The starting design, a 77-residue minibinder, covered a surface of a bacterial CheW-like domain-containing protein made mostly of β-strands, with exposed hydrophobic side chains flanked by charged ones. All structures and effects described here came from computational prediction, and none was confirmed by experiment.

Target sequence: MLEKATQLFQDSGGKLLTFMIGGQEYGIQILEAREVVGMMPIEPVPQTPSFMKGVINLRGSIIPVIDLRIKFGMPHKDPTPESCIVKVDIQGHSTGCVVDFLVGVVTIEPKDFEESPELGANIHTDFILGMAKLDKRVIIILDMEAVLSNEELSQLTEGHRFVTREKVESAAPAS

Starting binder sequence: MSKSFKIVNQTEDSLVLKRESDGVIYYLITYKNSNGKFSAHFDLEEPIEVDSLEEALEVYKKKYPDDEEIQKLKLKN

This is the structural model for those sequences.
């Protein structure tokens, strides 16, 4: 957590890509964002966790898509024309994250940043790098490497492999 | 009403555009670097460094010369 806060200022220059989820502004380090696209068809994958929406085909690559609203315990909301998918790498795995809408890019300075969770309750804060206060804005800064537990990432990866393996198993000979 | 290009957000130091092509929306992001120059990202082969948001918009206009919507786009003052 502390090392990642240092990386925000040293590597990303304090720059955040920000977006809205459930009426709250969130941000990730600009270098974590690989691309941002609007909603596109998501193919559901059976028997996957509720936070996994399915997979998309983005320029020939099949990547899993998660719903951060569900991950954060928010009520379900259907996507709107302003909804988008932020592509990030989570522990080496390309992953799309549905957000309510993209806000933009902001630059924060160390004075604007408050590190979280070592200050108090550490429940539900493993993936929050900290918070930024910019005039009237409060931005919750996410650590995308930590947003999925190892178990959740395994479930996401297995769901993705399940889609690809169905074609192989249906062609397997009886021997 | 489908517009092929739209300004999503603009500040003094950043510009976010969206482009719609064949039912897919792509976001184009420009932001000011620590060296005072601007870096135009996404929907380009690689980032392009320019001196202003106006120049970043011109980079994208040159990439899409036949798109009437981007040619009409103007930054807010």
């Amino acid at each position: 957590m502390l090392e990642k806060a240092t990386q925000l200022f040293q590597d990303s220059g304090g720059k955040l890509l920000t977006f809205m989820i459930g009426g709250q502004e969130y941000g990730i380090q600009i270098l974590e964002a690989r691309e941002v696209v609007g909603m596109m068809p998501i193919e559901p994958v059976p028997q996957t966790p509720s936070f996994m929406k399915g997979v998309i085909n983005l320029r020939g690559s099949i990547i899993p898509v998660i719903d951060l609203r569900i991950k954060f315990g928010m009520p379900h909301k259907d996507p709107t024309p302003e909804s988008c998918i932020v592509k990030v790498d989570i522990q080496g795995h390309s992953t799309g994250c549905v957000v309510d809408f993209l806000v933009g890019v902001v630059t924060i300075e160390p004075k604007d940043f408050e590190e979280s969770p070592e200050l108090g309750a550490n429940i539900h804060t493993d993936f929050i790098l900290g918070m930024a206060k910019l005039d009237k804005r409060v931005i919750i800064i996410l650590d995308m490497e930590a947003v999925l537990s190892n178990e959740e990432l395994s479930q996401l990866t297995e769901g993705h492999r399940f889609v690809t393996r169905e074609k192989v198993e249906s062609a397997a000979p009886a021997s | 009403m489908s517009k092929s290009f739209k300004i999503v957000n603009q500040t003094e130091d950043s510009l976010v555009l969206k482009r719609e092509s064949d039912g897919v929306i792509y976001y184009l992001i420009t932001y000011k670097n620590s060296n005072g120059k601007f870096s135009a990202h996404f929907d380009l082969e690689e980032p392009i460094e320019v001196d202003s948001l106006e120049e970043a918009l011109e980079v994208y206009k040159k990439k899409y010369p036949d798109d009437e919507e981007i040619q009409k786009l103007k930054l807010k003052n």

The binder's third strand ran along the target, with Ile25 and Tyr27 forming backbone hydrogen bonds to target Gly38 and Val36, respectively. Binder Ser14, Tyr31 and Phe42 added side-chain contacts. Each variant was built on and compared with the working design, the best one up to that point. All mutations were in the binder.

## Variant 1

The S14F, Y31W and F42P variant was predicted to leave the binder far less able to bind. Ser14 had rested on target Val105, Tyr31 on target Lys15 and Ile30, and Phe42 on target Arg34 and Glu35. The variant could not be placed reliably. Larger rings may have crowded the interface, and proline may have disrupted the fourth strand.

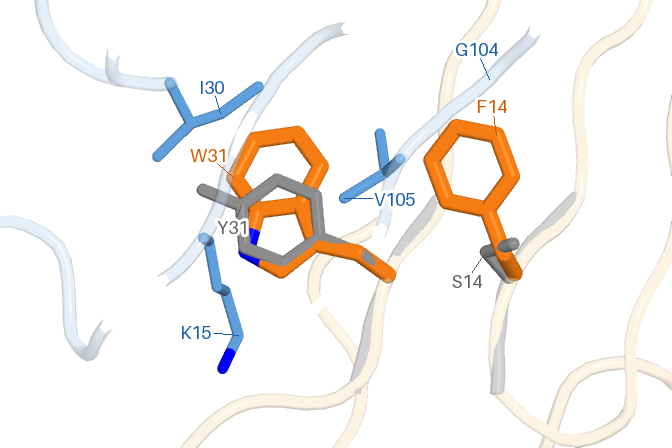
Y31W and S14F laid onto the earlier pose near target Lys15, Ile30 and Val105, with old side chains gray, new ones orange and target residues blue. Only one of the repeated predictions is pictured each time, with dashes for its possible hydrogen bonds; a bond that most other predictions lack is treated as absent in the text.

## Variant 2

With I25T, K32I and S34F in place, modelled binding was much weaker. Ile25 had paired with target Gly38, Lys32 had grazed target Lys15, and Ser34 had lacked a steady partner. No dependable pose emerged. Threonine can make the same backbone bond as isoleucine, so the contacts offered no clear explanation.

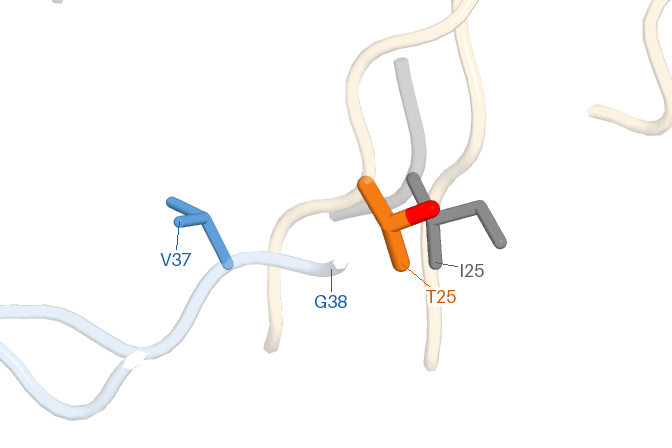
I25T beside target Val37 and Gly38.

## Variant 3

I29V with F42Y impaired predicted binding. The shorter Val29 lost a light contact with target Leu17 and still only brushed target Val105. Tyr42 did not keep the hold that phenylalanine had on target Arg34 and Glu35. Either loss could have contributed.

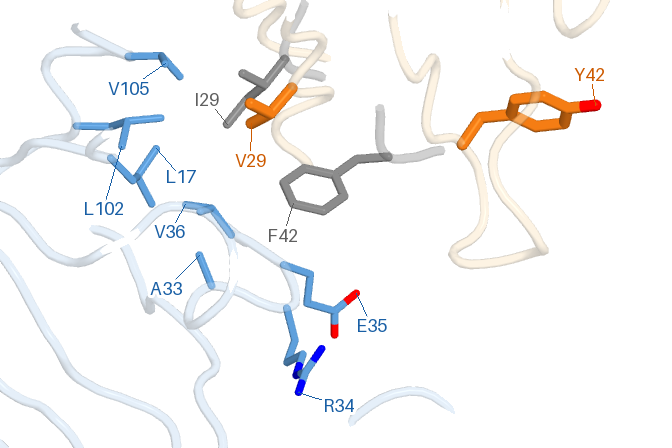
F42Y and I29V near target Leu17, Arg34, Glu35 and Val105.

## Variant 4

The I29V and Y31K variant was expected to bind far less well, and its position on the target was uncertain. Besides trimming residue 29, it replaced the ring lying against target Lys15 and Ile30 with a flexible, positive side chain. Lost packing and repulsion from that target lysine were plausible causes.

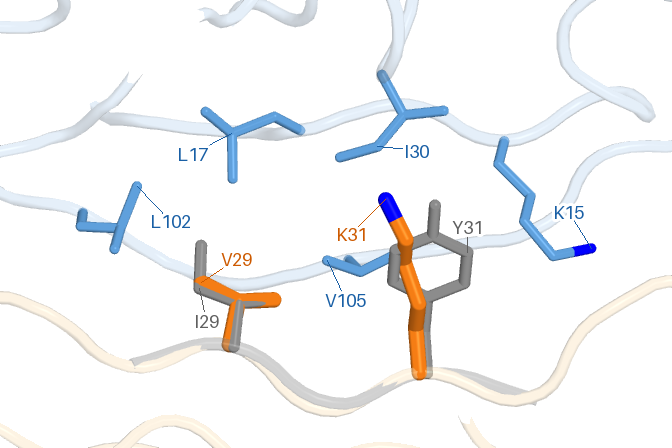
Y31K and I29V laid onto the earlier pose near target Lys15, Leu17 and Ile30.

## Variant 5

With N9V, Y27F and I29A, computed binding fell sharply and no reliable pose remained. Asn9 had skimmed target Val103 and Gly104, while Tyr27 had nestled against target Val36, Val37, Cys84 and Leu102. The variant lost an amide, a hydroxyl and most of the side chain at 29, and these effects could not be separated.

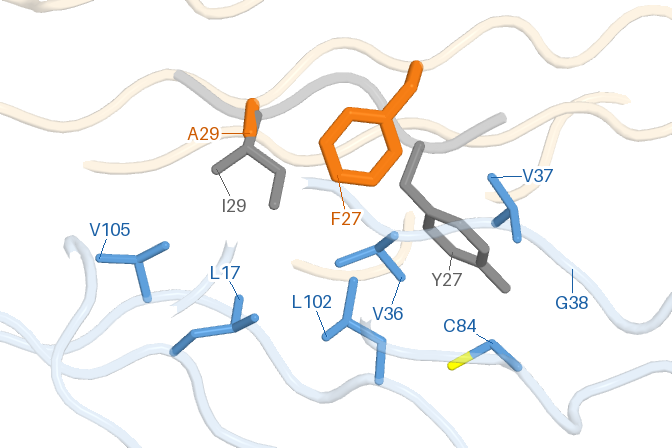
Y27F and I29A laid onto the earlier pose near target Leu17, Val36, Val37 and Leu102.

## Variant 6

V8A with N9Q weakened predicted binding. Ala8 gave up valine's faint contact with target Leu102. The longer Gln9 lay against target Gly104 and Val105 and hydrogen-bonded to the backbone of the latter, but the pose shifted. The new bond apparently did not offset the other changes.

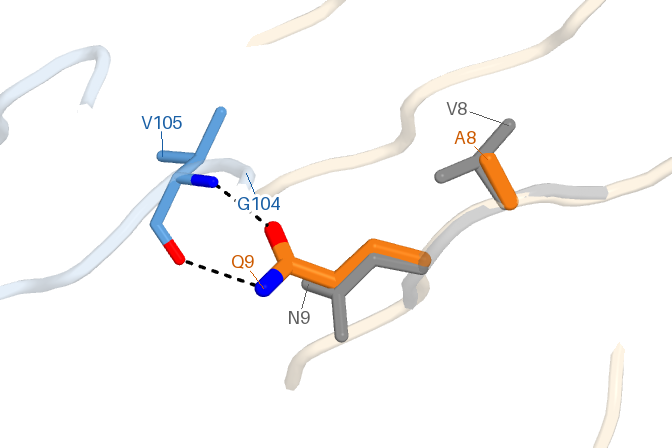
N9Q and V8A near target Gly104 and Val105, with the old binder laid onto the new pose.

## Variant 7

The Y27V and I29R variant was predicted to bind much more poorly and had no well-defined pose. Valine probably covered less of the patch around target Val36 and Leu102 than tyrosine had. Arginine also brought a charge to a position facing the nonpolar target residues Leu17 and Val105.

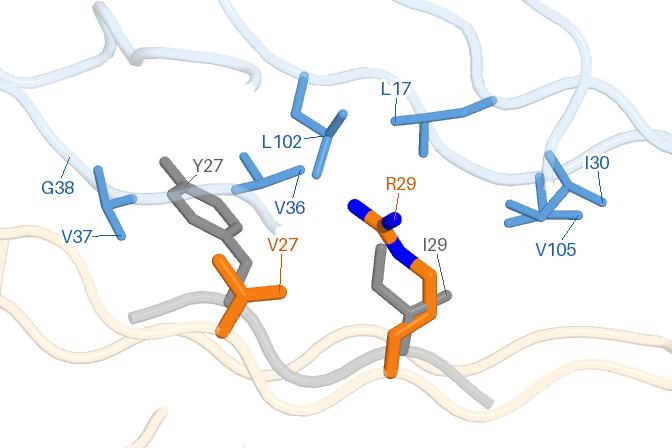
I29R and Y27V laid onto the earlier pose near target Leu17, Val36, Leu102 and Val105.

## Variant 8

With I25R, Y31R and F42H, expected binding dropped steeply, and the complex could not be modelled with confidence. Hydrophobic or aromatic residues facing target Gly38, Ile30 and Arg34 all became more polar. Arg31 may also have been repelled by target Lys15.

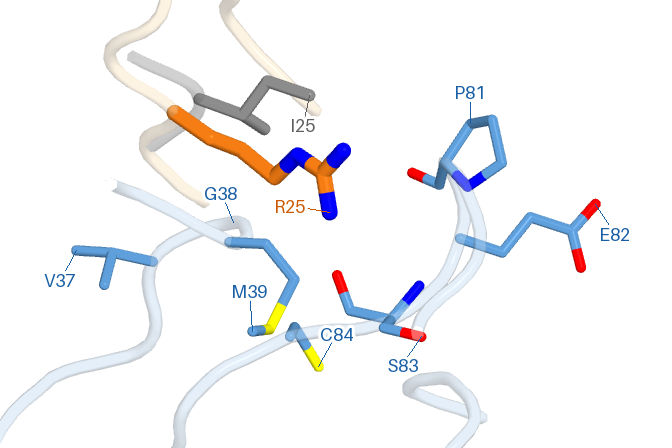
I25R laid onto the earlier pose near target Val37, Gly38 and Cys84.

## Variant 9

S34I with L44E improved predicted binding. Neither loop position had touched the target consistently before. Ile34 now leaned on target Asp11, and Glu44 met target Arg59, a natural partner for an acidic side chain. Either could have helped by extending the interface, and both were carried into the working design.

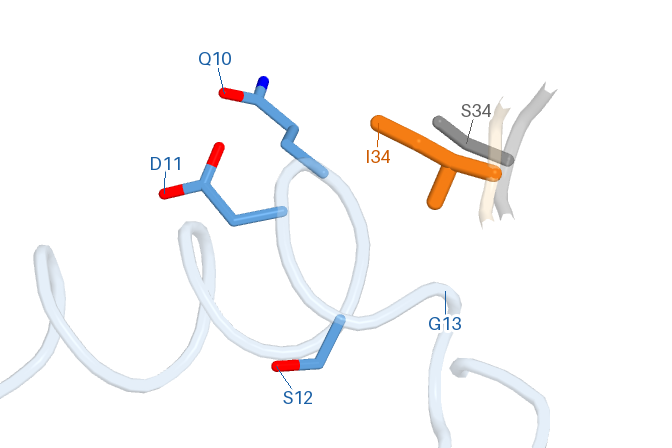
S34I near target Gln10, Asp11, Ser12 and Gly13, with the old binder laid onto the new pose.

## Variant 10

The V8M, N9Y and T11F variant was computed to be a far poorer binder. Met8 engaged target Leu102 more fully, and Tyr9 added packing and a hydrogen bond at target Val105, which Phe11 no longer touched. Elsewhere, binder Ile25 lost its packing against target Gly38, and binder Lys32 its backbone hydrogen bond to target Lys15. Extra bulk on the first strand may have unseated the third.

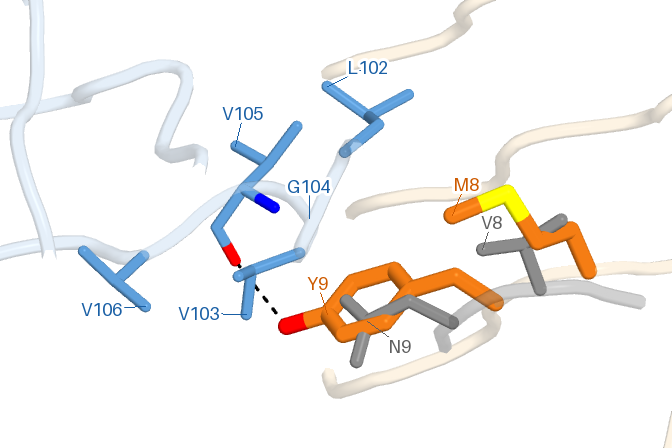
N9Y and V8M beside target Leu102, Gly104 and Val105.

## Variant 11

With V24Q and D43N, modelled binding was stronger. Residue 24 lost a slight contact with target Met40, and residue 43 exchanged a backbone hydrogen bond to target Arg59 for packing against it. The contacts did not explain the gain, although removing a negative charge near target Glu35 may have helped. Both mutations joined the working design.

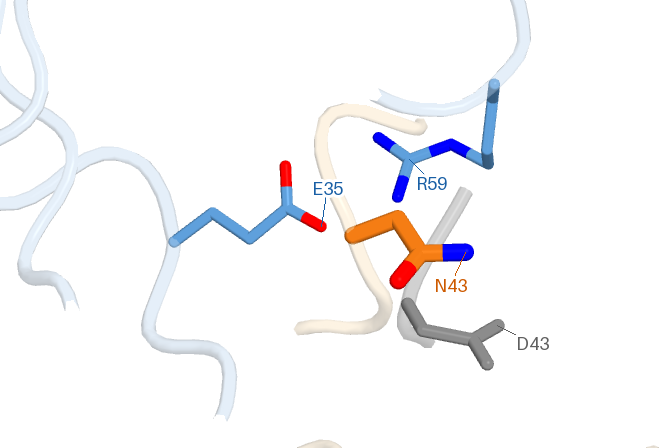
D43N near target Glu35 and Arg59.

## Variant 12

V16Y, N43D and E44K greatly reduced predicted binding and left the pose unresolved. In the working design, Val16 sat against target Gly104, Asn43 lay on target Arg59, and Glu44 formed salt bridges with target Arg34 and Lys87. Lysine would face like charges there, and tyrosine may have been too large beside the target glycine.

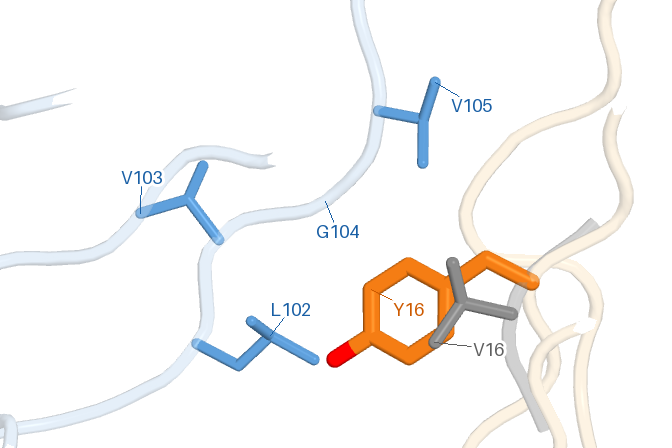
V16Y beside target Leu102, Val103, Gly104 and Val105.

## Variant 13

The Y27P and E44Y variant was expected to bind far more weakly and found no trustworthy pose. Proline lacks both tyrosine's aromatic ring and a backbone NH, so it probably disturbed packing and strand pairing at target Val36. Neutral Tyr44 could not replace the salt bridges to target Arg34 and Lys87.

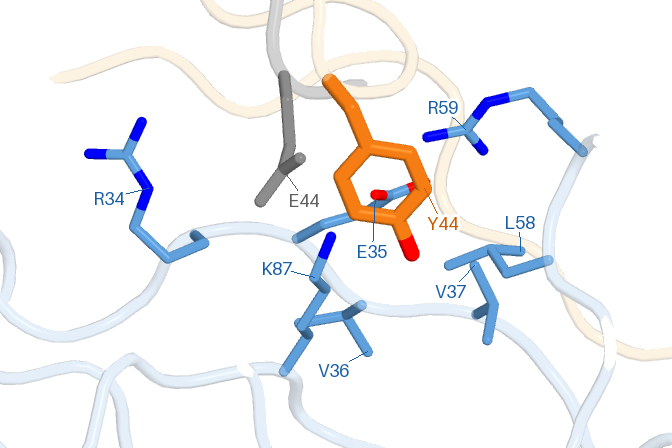
E44Y laid onto the earlier pose near target Arg34, Glu35, Arg59 and Lys87.

## Variant 14

With V16A, I25N and Y31F, predicted binding was much worse, with no secure placement. Alanine offered less surface to target Gly104, and asparagine, which favors strands less than isoleucine, may have loosened the pairing with target Gly38. Phe31 retained the ring that had faced target Lys15 and Ile30. No single cause was isolated.

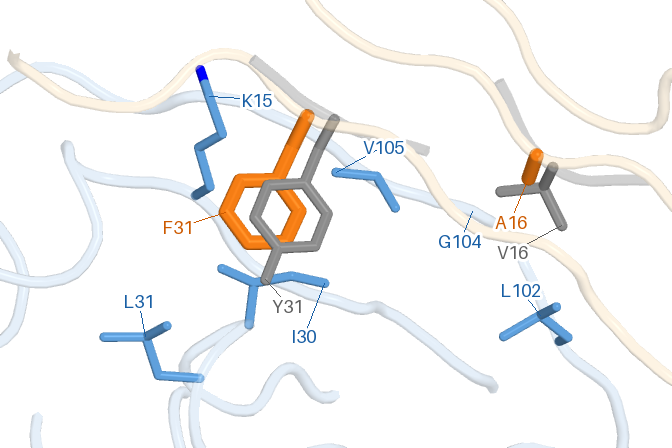
Y31F and V16A near target Lys15, Ile30 and Gly104.

## Variant 15

Y27L with Y31F severely impaired computed binding, again without a reliable pose. Phe31 lacked only a hydroxyl, whereas Leu27 replaced the whole ring beside target Val36, Val37, Cys84 and Leu102. Together with the earlier substitutions at 27, this suggested that hydrophobicity alone was not enough there.

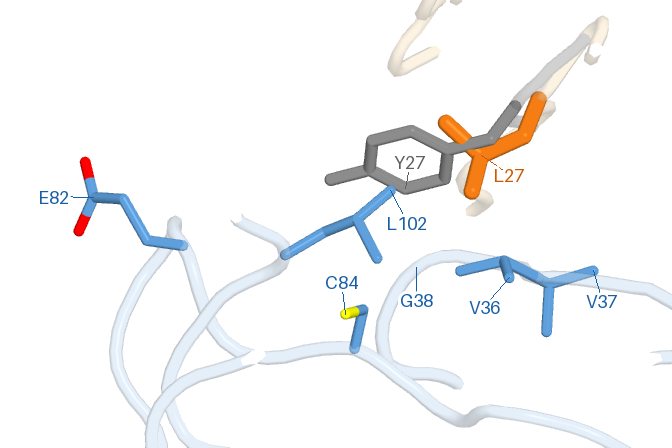
Y27L laid onto the earlier pose near target Val36, Val37, Cys84 and Leu102.

## Variant 16

The I34L and E44R variant was predicted to leave the binder far less able to bind. Leu34 rested on target Asp11, which isoleucine had only grazed in the working design. Arg44 lost the salt bridges to target Arg34 and Lys87 and lay against the like-charged target Arg59, from which binder Asn43 had disengaged. Charge reversal was the likelier cause.

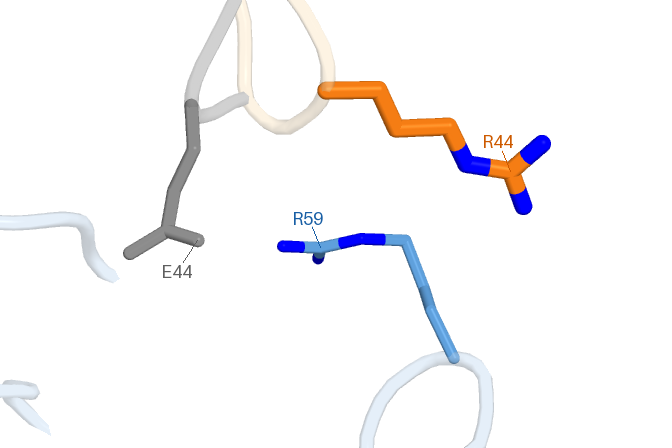
E44R beside target Arg59, with the old binder laid onto the new pose.

## Variant 17

With Y31F, P47I and E68P, modelled binding improved. Phe31 kept the contacts with target Lys15 and Ile30 and added target Leu31, a nonpolar neighbor suited to a ring without a hydroxyl. Binder Gln24 gained a hydrogen bond to the target Gly38 backbone and packing against target Met40, while binder Ile29 settled on target Val36.

Positions 47 and 68 made no steady target contact before or after, though indirect effects remained possible. All three mutations entered the working design. The losses in variants 14 and 15 therefore probably arose from the mutations accompanying Y31F.

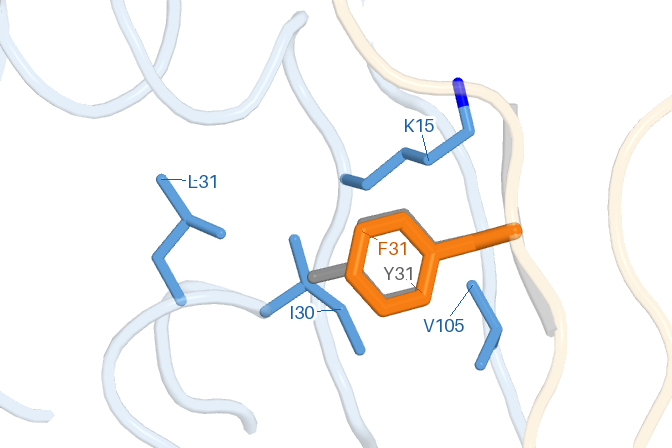
Y31F near target Lys15, Ile30 and Leu31.

## Variant 18

I25F, I29V and K32R sharply lowered predicted binding. Phe25 kept its pairing with target Gly38 and reached target Cys84, and binder Asp13 gained contact with target Lys15. However, Val29 withdrew from target Val36, Arg32 lost the backbone hydrogen bond to target Lys15, and binder Val16 and Gln24 lost their contacts. The added packing apparently could not make up for these losses.

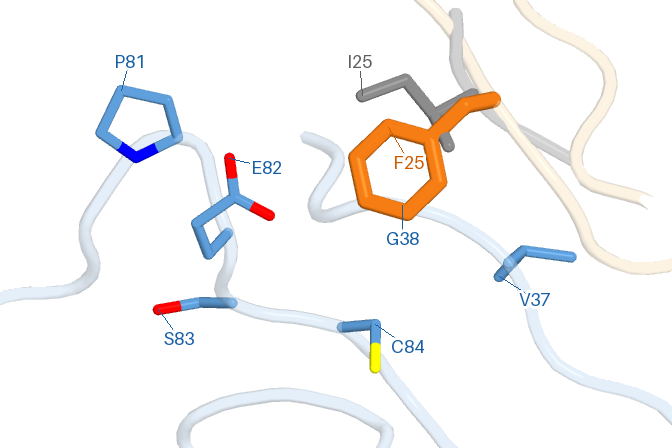
I25F near target Gly38, Glu82 and Cys84.

## Final design and target preferences

Variant 17 was the best overall, combining V24Q, Y31F, S34I, D43N, L44E, P47I and E68P. Its interface was modelled with confidence, and its predicted binding far exceeded that of the starting design.

Final binder sequence: MSKSFKIVNQTEDSLVLKRESDGQIYYLITFKNINGKFSAHFNEEEIIEVDSLEEALEVYKKKYPDDPEIQKLKLKN

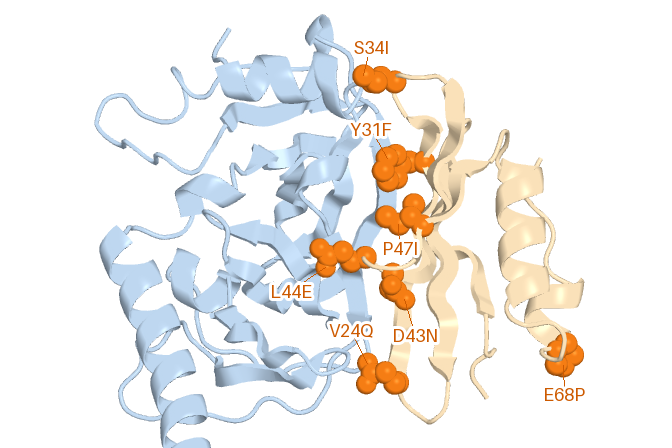
The final complex, with the target pale blue, the binder pale orange and side chains that differ from the start as orange spheres.

The predictions favored a binder strand paired with target Val36 and Gly38, carrying isoleucine at 25, tyrosine at 27 against target Val36, Val37 and Leu102, and isoleucine at 29. On this strand, Gln24 bonded to the target backbone at Gly38 and Met39, Phe31 covered target Lys15, Ile30 and Leu31, and Lys32 made a backbone hydrogen bond to target Lys15. Compact residues, binder Asn9, Ser14 and Val16, suited target Gly104 and Val105.

At the edges, the predictions favored isoleucine at 34 beside target Asp11, a retained Phe42 and neutral Asn43. Acidic side chains matched the target's basic ones, with binder Asp13 meeting Lys15, Glu44 meeting Lys87 and Glu45 meeting Arg59, although Glu44 also lay near target Glu35 and Asp89.

The predictions disfavored variants that replaced Tyr27, shortened Ile29, put positive charge at 31 or 44, added bulk facing target Gly104, or introduced proline at 27 or 42. Because every variant combined mutations, these preferences remained inferences about individual positions.